The starting design was a 65-residue helical minibinder that rested its first and third helices against an Hpt domain-containing protein from Hyphomicrobiales. All structures and binding outcomes here came from computation, not from experiment.

Target sequence: MDESKFAERIARIRARFAAKLADKIQQTDAALPHMAGDGSDAVEAVATAYRQFHDVCGIGATVGFEATGRLARNLDAILVGPFRDHRGLAADELVKLKEALESLRIGARTEMQSKDSNRELAN

Starting binder: MSRSERVAARYRRLLREFAAAPPGSPERARIRREIHRVIRRAGFPSDLRPLLLEAAEVLLDYLAQ

Backbone model:
């Protein structure tokens, strides 16, 4: 397989990863109001978000989005305690999660734009 | 280090070992099988696992040329 074909196949895989990540970010952003408190809905919303982003760290590195994977680890670090303790988020945790989610959105977009430029310049 | 990060580290190490092994060798065949096993056993969600298997095959095809 020549480098041009390899680059095209990898670019398509990266685009599919980016789309799935964008969906996960949107879902989590929409769920933020539901993560507070002690109710079963908050526990489940936290668990859903945790499971989604716990895997993104390793997947990002695997498909060549290492910066995105590192930013996803920040979400994982906020969510792991509440997830293990079967609780929702405290107010300060929710603020941190919202900030980390926005940083991930921006950083992932920046990294993906950089990858697209490199694809056009060959190699 | 999280479980996903340990899987990624093992995956990258196996890719390096594949590239270093002689072309067409039984060692390359064994490493390719091990990479598939690592990804399948890692517990990735069903929507992401096929993407990772495809990424692995693209890289292995590239390294095997």
């Amino acid at each position: 397989m020549d480098e041009s074909k390899f680059a095209e196949r990898i670019a398509r895989i990266r685009a599919r990863f980016a789309a799935k990540l964008a969906d996960k970010i949107q879902q989590t952003d929409a769920a933020l109001p539901h993560m507070a408190g002690d109710g079963s809905d908050a526990v489940e919303a936290v668990a859903t978000a945790y499971r989604q982003f716990h895997d993104v760290c390793g997947i990002g590195a695997t498909v060549g989005f290492e910066a995105t994977g590192r930013l996803a680890r920040n979400l994982d670090a906020i969510l792991v305690g509440p997830f293990r303790d079967h609780r929702g988020l405290a107010a300060d945790e929710l603020v941190k999660l919202k900030e980390a989610l926005e940083s991930l959105r921006i950083g992932a977009r920046t990294e993906m734009q950089s990858k697209d430029s490199n694809r056009e310049l060959a190699n | 280090m999280s479980r996903s990060e340990r899987v990624a580290a093992r995956y990258r190490r196996l890719l390096r070992e594949f590239a270093a092994a002689p072309p067409g060798s039984p060692e390359r065949a064994r490493i390719r099988r091990e990479i598939h096993r690592v990804i399948r056993r890692a517990g990735f969600p069903s929507d992401l696992r096929p993407l990772l298997l495809e990424a692995a095959e693209v890289l292995l095809d590239y390294l095997a040329q």

The binder's third helix laid Leu48, Leu51, Leu52 and Val58 along a hydrophobic stretch of the target that included Phe6, Ile13, Phe17 and Ile59, while its acidic residues paired with nearby arginines and a lysine. Its first helix crossed the target surface between His54 and Arg73.

## Mutant 1: positions 48 and 62

Changing leucine 48 to tryptophan and tyrosine 62 to arginine gave a predicted gain. Both sat in the third helix. The larger ring at 48 kept contact with target Lys20, Lys24 and Ile59 and also reached Phe17. Arg62 stayed against target Phe6 and replaced a hydrogen bond to Glu3 with a salt bridge. Either could have helped, and this mutant became the incumbent.

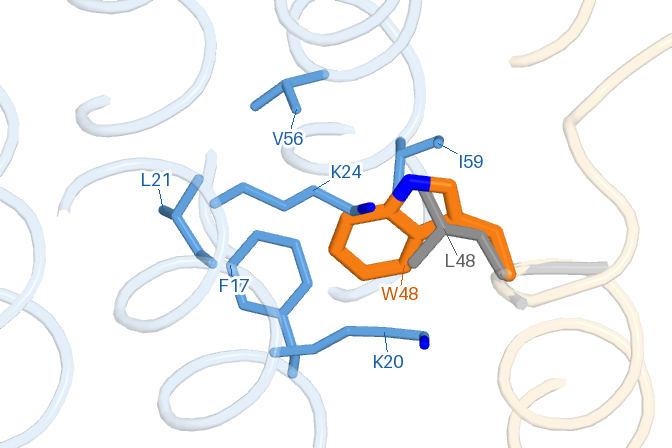
Leucine 48 to tryptophan near target Phe17, Lys20, Lys24 and Ile59, with the old side chain gray, the new one orange and target residues blue. Only one of the repeated predictions is pictured each time, with dashes for its possible hydrogen bonds; the discussion ignores those that don't recur across predictions.

## Mutant 2: positions 54, 57 and 62

With glutamate 54 to arginine, glutamate 57 to lysine and arginine 62 to leucine, the modelled interaction got weaker. Salt bridges to target Arg16 and Glu3 disappeared, and the new positive charges sat near target Arg16 and Arg9, where repulsion was likely.

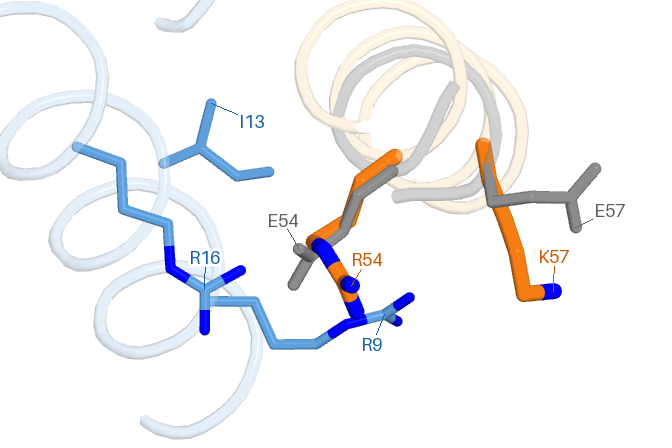
Glutamate 54 to arginine and glutamate 57 to lysine, with target Arg9, Ile13 and Arg16.

## Mutant 3: positions 2 and 51

Serine 2 to glutamate and leucine 51 to asparagine brought a large predicted loss, and the binder could not be placed reliably. Ser2 had touched target His54, while Leu51 had nestled among Ile13, Arg16 and Phe17. A polar amide probably suited that greasy site poorly, though the mutations were not separated.

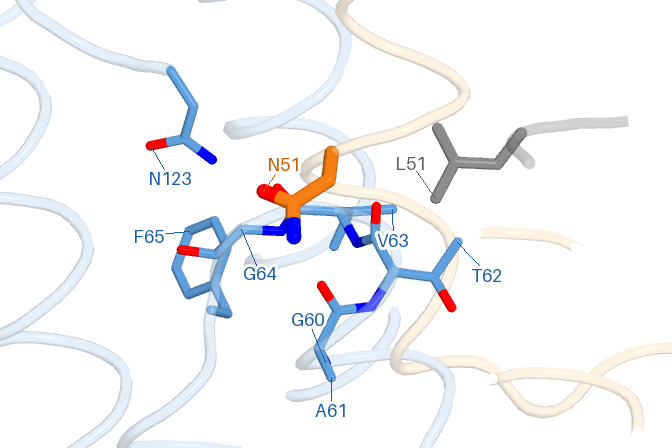
Leucine 51 to asparagine, overlaid on the earlier pose, with target residues including Ala61, Thr62 and Val63.

## Mutant 4: positions 5 and 51

Glutamate 5 to lysine with leucine 51 to phenylalanine weakened the modelled interaction. Phe51 met the same target residues as the leucine had. In the first helix, however, Lys5 gave up the salt bridge to target Arg73 and contact with Cys57, the more visible cost.

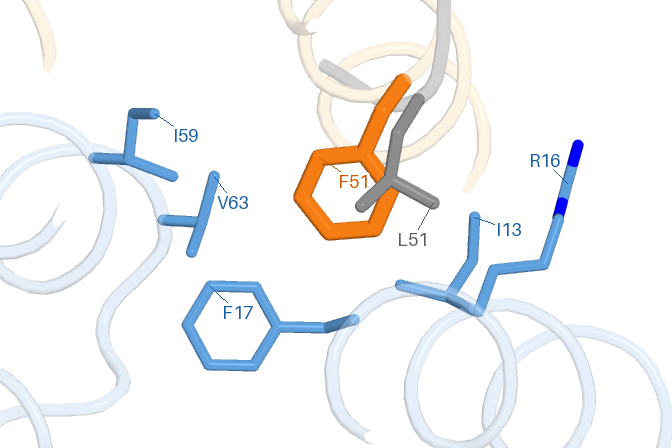
Leucine 51 to phenylalanine beside target Ile13, Arg16 and Phe17.

## Mutant 5: positions 8, 48 and 62

A large predicted loss followed alanine 8 to valine, tryptophan 48 to aspartate and arginine 62 to tryptophan. Val8 still met target Gly58. Asp48 formed salt bridges with target Lys20 and Lys24, but left Phe17 and approached the like-charged Asp55. Trp62 touched target Glu3 without a charge to pair with it. The new salt bridges apparently could not repay these losses.

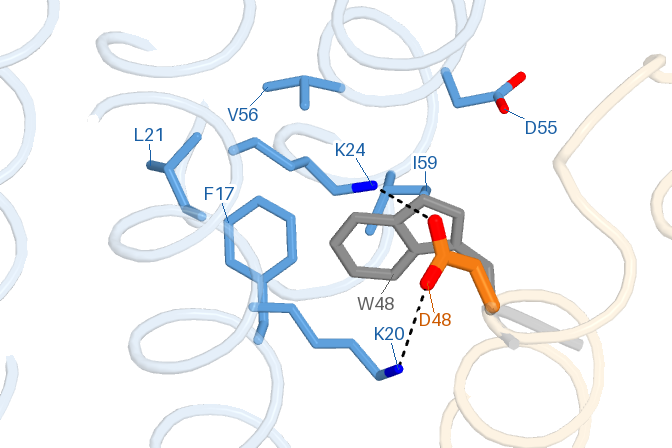
Tryptophan 48 to aspartate among target Phe17, Lys20, Lys24, Asp55 and Ile59.

## Mutant 6: positions 2 and 55

The modelled interaction got stronger with serine 2 to threonine and alanine 55 to histidine. Thr2, in the N-terminal loop, added target Cys57 to its His54 contact. In the third helix, Ala55 had reached only target Ile13; histidine extended to Thr62 and Val63 and hydrogen-bonded to the Thr62 backbone. Both seemed to fill unused space, and both were carried forward.

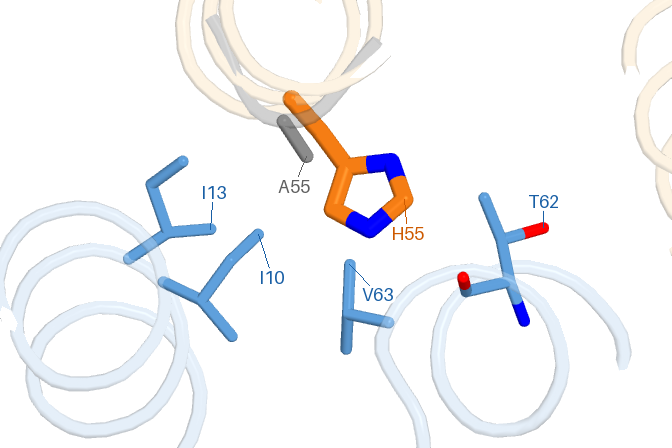
Alanine 55 to histidine with target Ile10, Ile13, Thr62 and Val63.

## Mutant 7: positions 12, 44 and 49

Arginine 12 to lysine, phenylalanine 44 to leucine and arginine 49 to glutamine produced a predicted gain and a new incumbent. Position 12 only grazed the target, 49 had no lasting contact, and the loop residue at 44 lost target Ile59. Binder Arg3 did gain a salt bridge to target Asp55, but the mutated residues' own contacts did not explain the result.

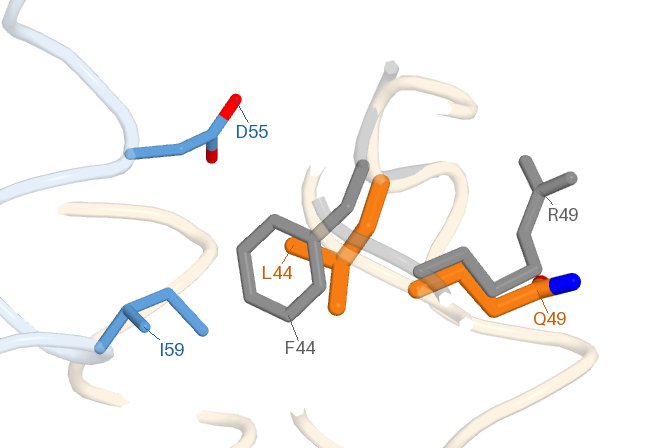
Phenylalanine 44 to leucine and arginine 49 to glutamine, with target Asp55 and Ile59.

## Mutant 8: positions 13 and 59

Arginine 13 to alanine and leucine 59 to valine left the modelled interaction essentially unchanged. Binder position 13 had no persistent contact, and either side chain at 59 merely brushed target Phe6 and Ile10. The incumbent stayed.

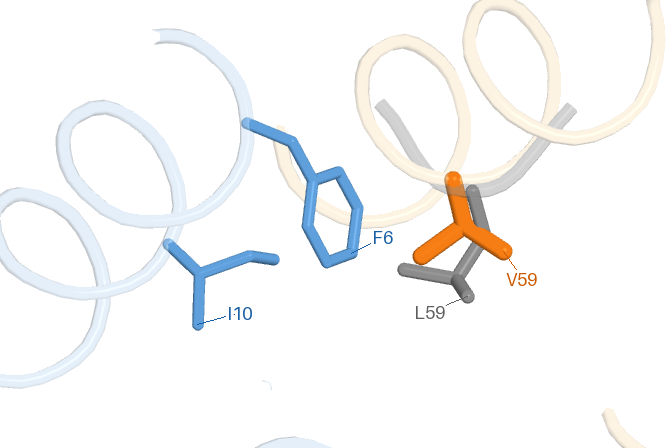
Leucine 59 to valine near target Phe6 and Ile10.

## Mutant 9: positions 3 and 62

Changing arginine 3 to phenylalanine and arginine 62 to tyrosine led to a predicted loss. Phe3 gave up the salt bridge to target Asp55 and hardly reached His54, while Tyr62 returned to a hydrogen bond with target Glu3. Removing charge pairs from both helices was the likely cost.

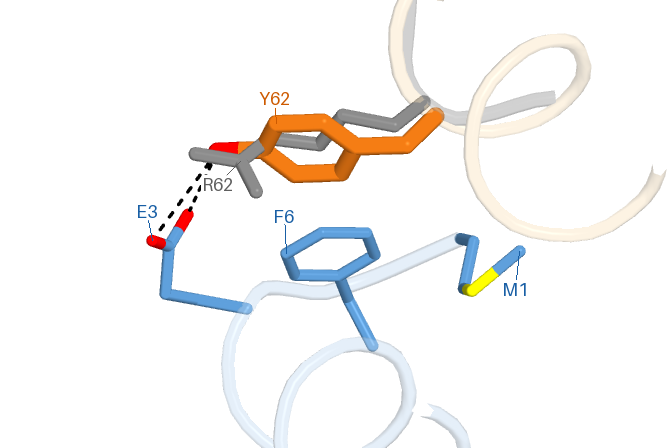
Arginine 62 to tyrosine beside target Met1, Glu3 and Phe6.

## Mutant 10: positions 7, 50 and 59

Valine 7 to alanine, proline 50 to glutamate and leucine 59 to valine strengthened the modelled interaction, and all were kept. None made substantial target contact. Elsewhere, binder Leu44 and Leu52 regained target Ile59 and Lys12 hydrogen-bonded to the Ala61 backbone, although Arg3 lost its salt bridge. The effect may have been indirect, perhaps from relieving the third helix of a proline.

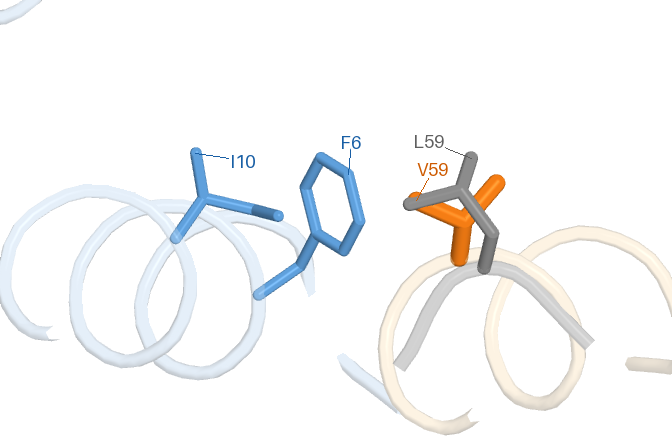
Leucine 59 to valine, shown with target Phe6 and Ile10.

## Mutant 11: positions 52, 59 and 65

Leucine 52 to asparagine, valine 59 to isoleucine and glutamine 65 to arginine caused a large predicted loss, with no trustworthy bound arrangement. Leu52 had covered target Ile59 and Thr62, Val59 had been marginal, and the terminal Gln65 had held target Met1. Making the hydrophobic face polar was the leading suspect.

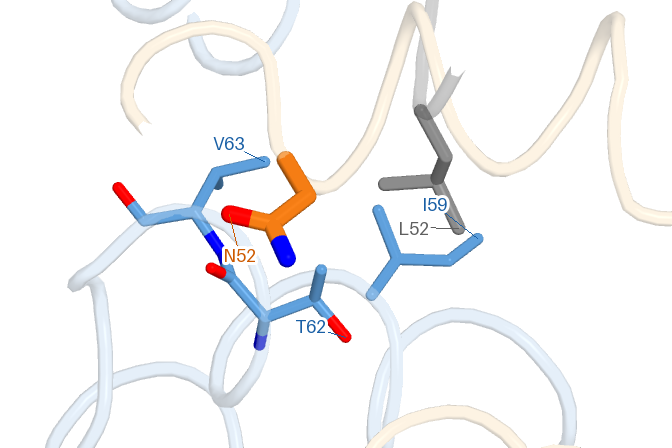
Leucine 52 to asparagine, overlaid on the earlier pose, with target Ile59, Thr62 and Val63.

## Mutant 12: positions 8 and 12

Alanine 8 to isoleucine with lysine 12 to serine made no appreciable difference to predicted binding. Ile8 stayed against target Gly58, while Ser12 dropped the links to target Ala61 and Glu66. New hydrogen bonds from binder Thr2 and Ser4 may have offset the losses. Neither mutation was kept.

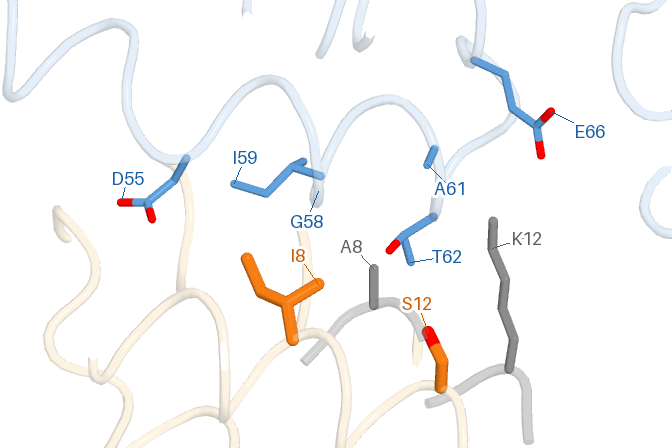
Alanine 8 to isoleucine and lysine 12 to serine, with target Gly58, Ala61, Thr62 and Glu66.

## Mutant 13: positions 5, 47 and 54

The modelled interaction got much weaker with glutamate 5 to lysine, aspartate 47 to tryptophan and glutamate 54 to glutamine. Lys5 now faced the like charge of target Arg73. Trp47 lay against target Arg16 and Lys20 but lost the Lys20 salt bridge, and Gln54 reduced the Arg16 pairing to a hydrogen bond. Charge complementarity thus suffered on both helices.

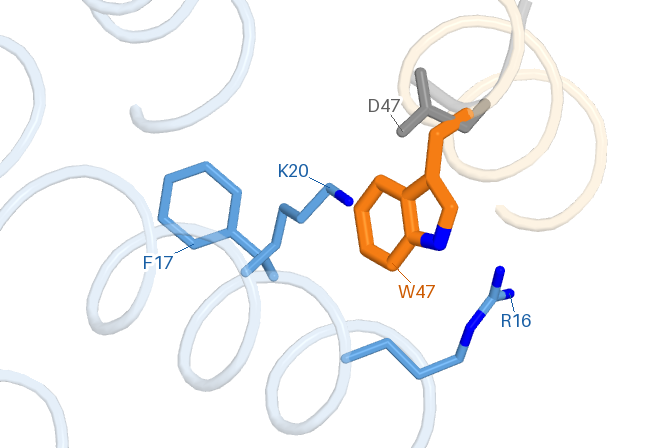
Aspartate 47 to tryptophan near target Arg16, Phe17 and Lys20.

## Mutant 14: positions 5 and 12

Glutamate 5 to tyrosine and lysine 12 to methionine gave a predicted loss. Tyr5 touched target Cys57 and Gly58, and Met12 touched Thr62, but the salt bridges to Arg73 and Glu66 were gone. Since mutant 12 had tolerated losing the lysine, position 5 looked the likelier cause.

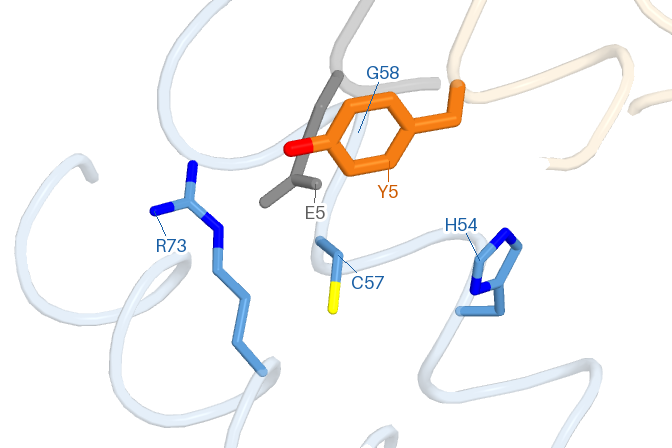
Glutamate 5 to tyrosine with target His54, Cys57, Gly58 and Arg73.

## Mutant 15: positions 8 and 62

With alanine 8 to glutamine and arginine 62 to lysine, the modelled interaction weakened. Gln8 added hydrogen bonds to target Thr62 and the Ile59 backbone, and Lys62 preserved the contacts with target Glu3 and Phe6. Binder Ser4 lost hydrogen bonds to the target backbone, but it had also done so in mutant 12, so the contacts offered no clear explanation.

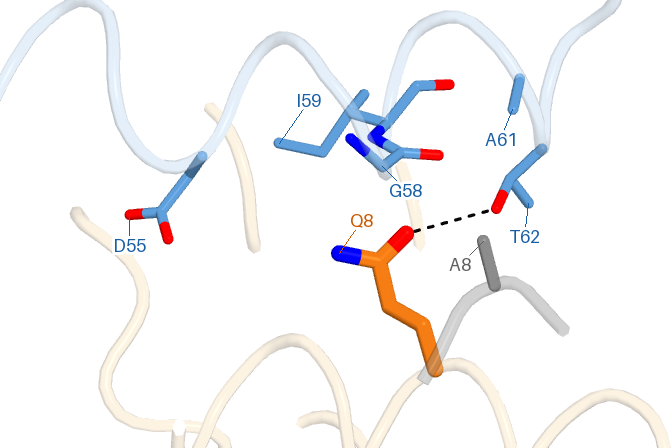
Alanine 8 to glutamine beside target Gly58, Ile59 and Thr62.

## Mutant 16: positions 52, 58 and 65

A predicted loss came from leucine 52 to phenylalanine, valine 58 to lysine and glutamine 65 to arginine. Phe52 lost target Ile59, and Lys58 abandoned Phe6 and Ile10 while bringing positive charge beside Arg9. Arg65 exchanged target Met1 for a salt bridge with Glu3, apparently too little compensation.

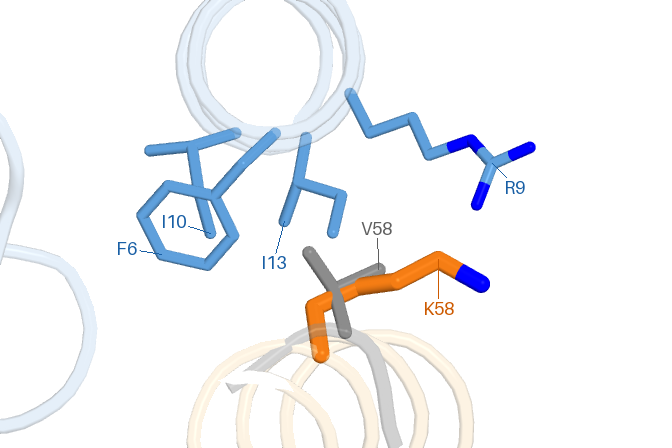
Valine 58 to lysine among target Phe6, Arg9, Ile10 and Ile13.

## What the target favored

Mutant 10 was the best design overall, with a confidently modelled interface and a large predicted gain over the start.

Final binder: MTRSERAAARYKRLLREFAAAPPGSPERARIRREIHRVIRRAGLPSDWQELLLEHAEVVLDRLAQ

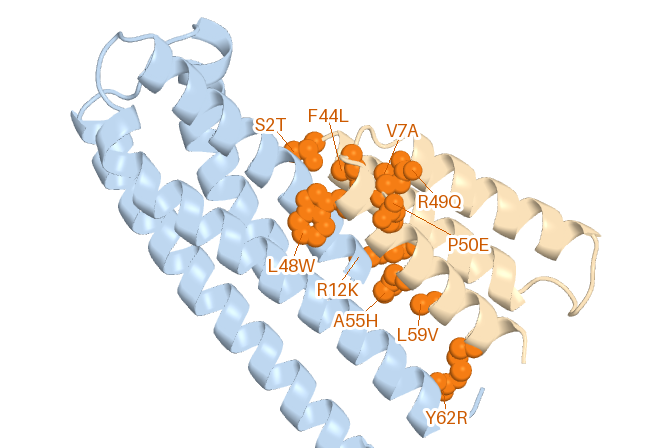
The final complex, with the target pale blue, the binder pale orange and side chains that differ from the start as orange spheres.

Because mutations always came in groups, the lessons for single positions remained inferences. The predictions favored a hydrophobic face on the binder's third helix: tryptophan at 48 reaching target Phe17, leucines at 51 and 52 over target Ile13 and Ile59, and valine at 58 by target Phe6 and Ile10. Histidine at 55 and threonine at 2 extended the contact surface.

Around that face, the predictions favored matched charges: acidic binder residues at 5, 47, 54 and 61 opposite target Arg73, Lys20, Arg16 and Arg9, and arginine at 62 opposite target Glu3. They disfavored mutants that put polar or charged side chains at 48, 51, 52 or 58, removed those acids, or placed positive charge beside the target's arginines.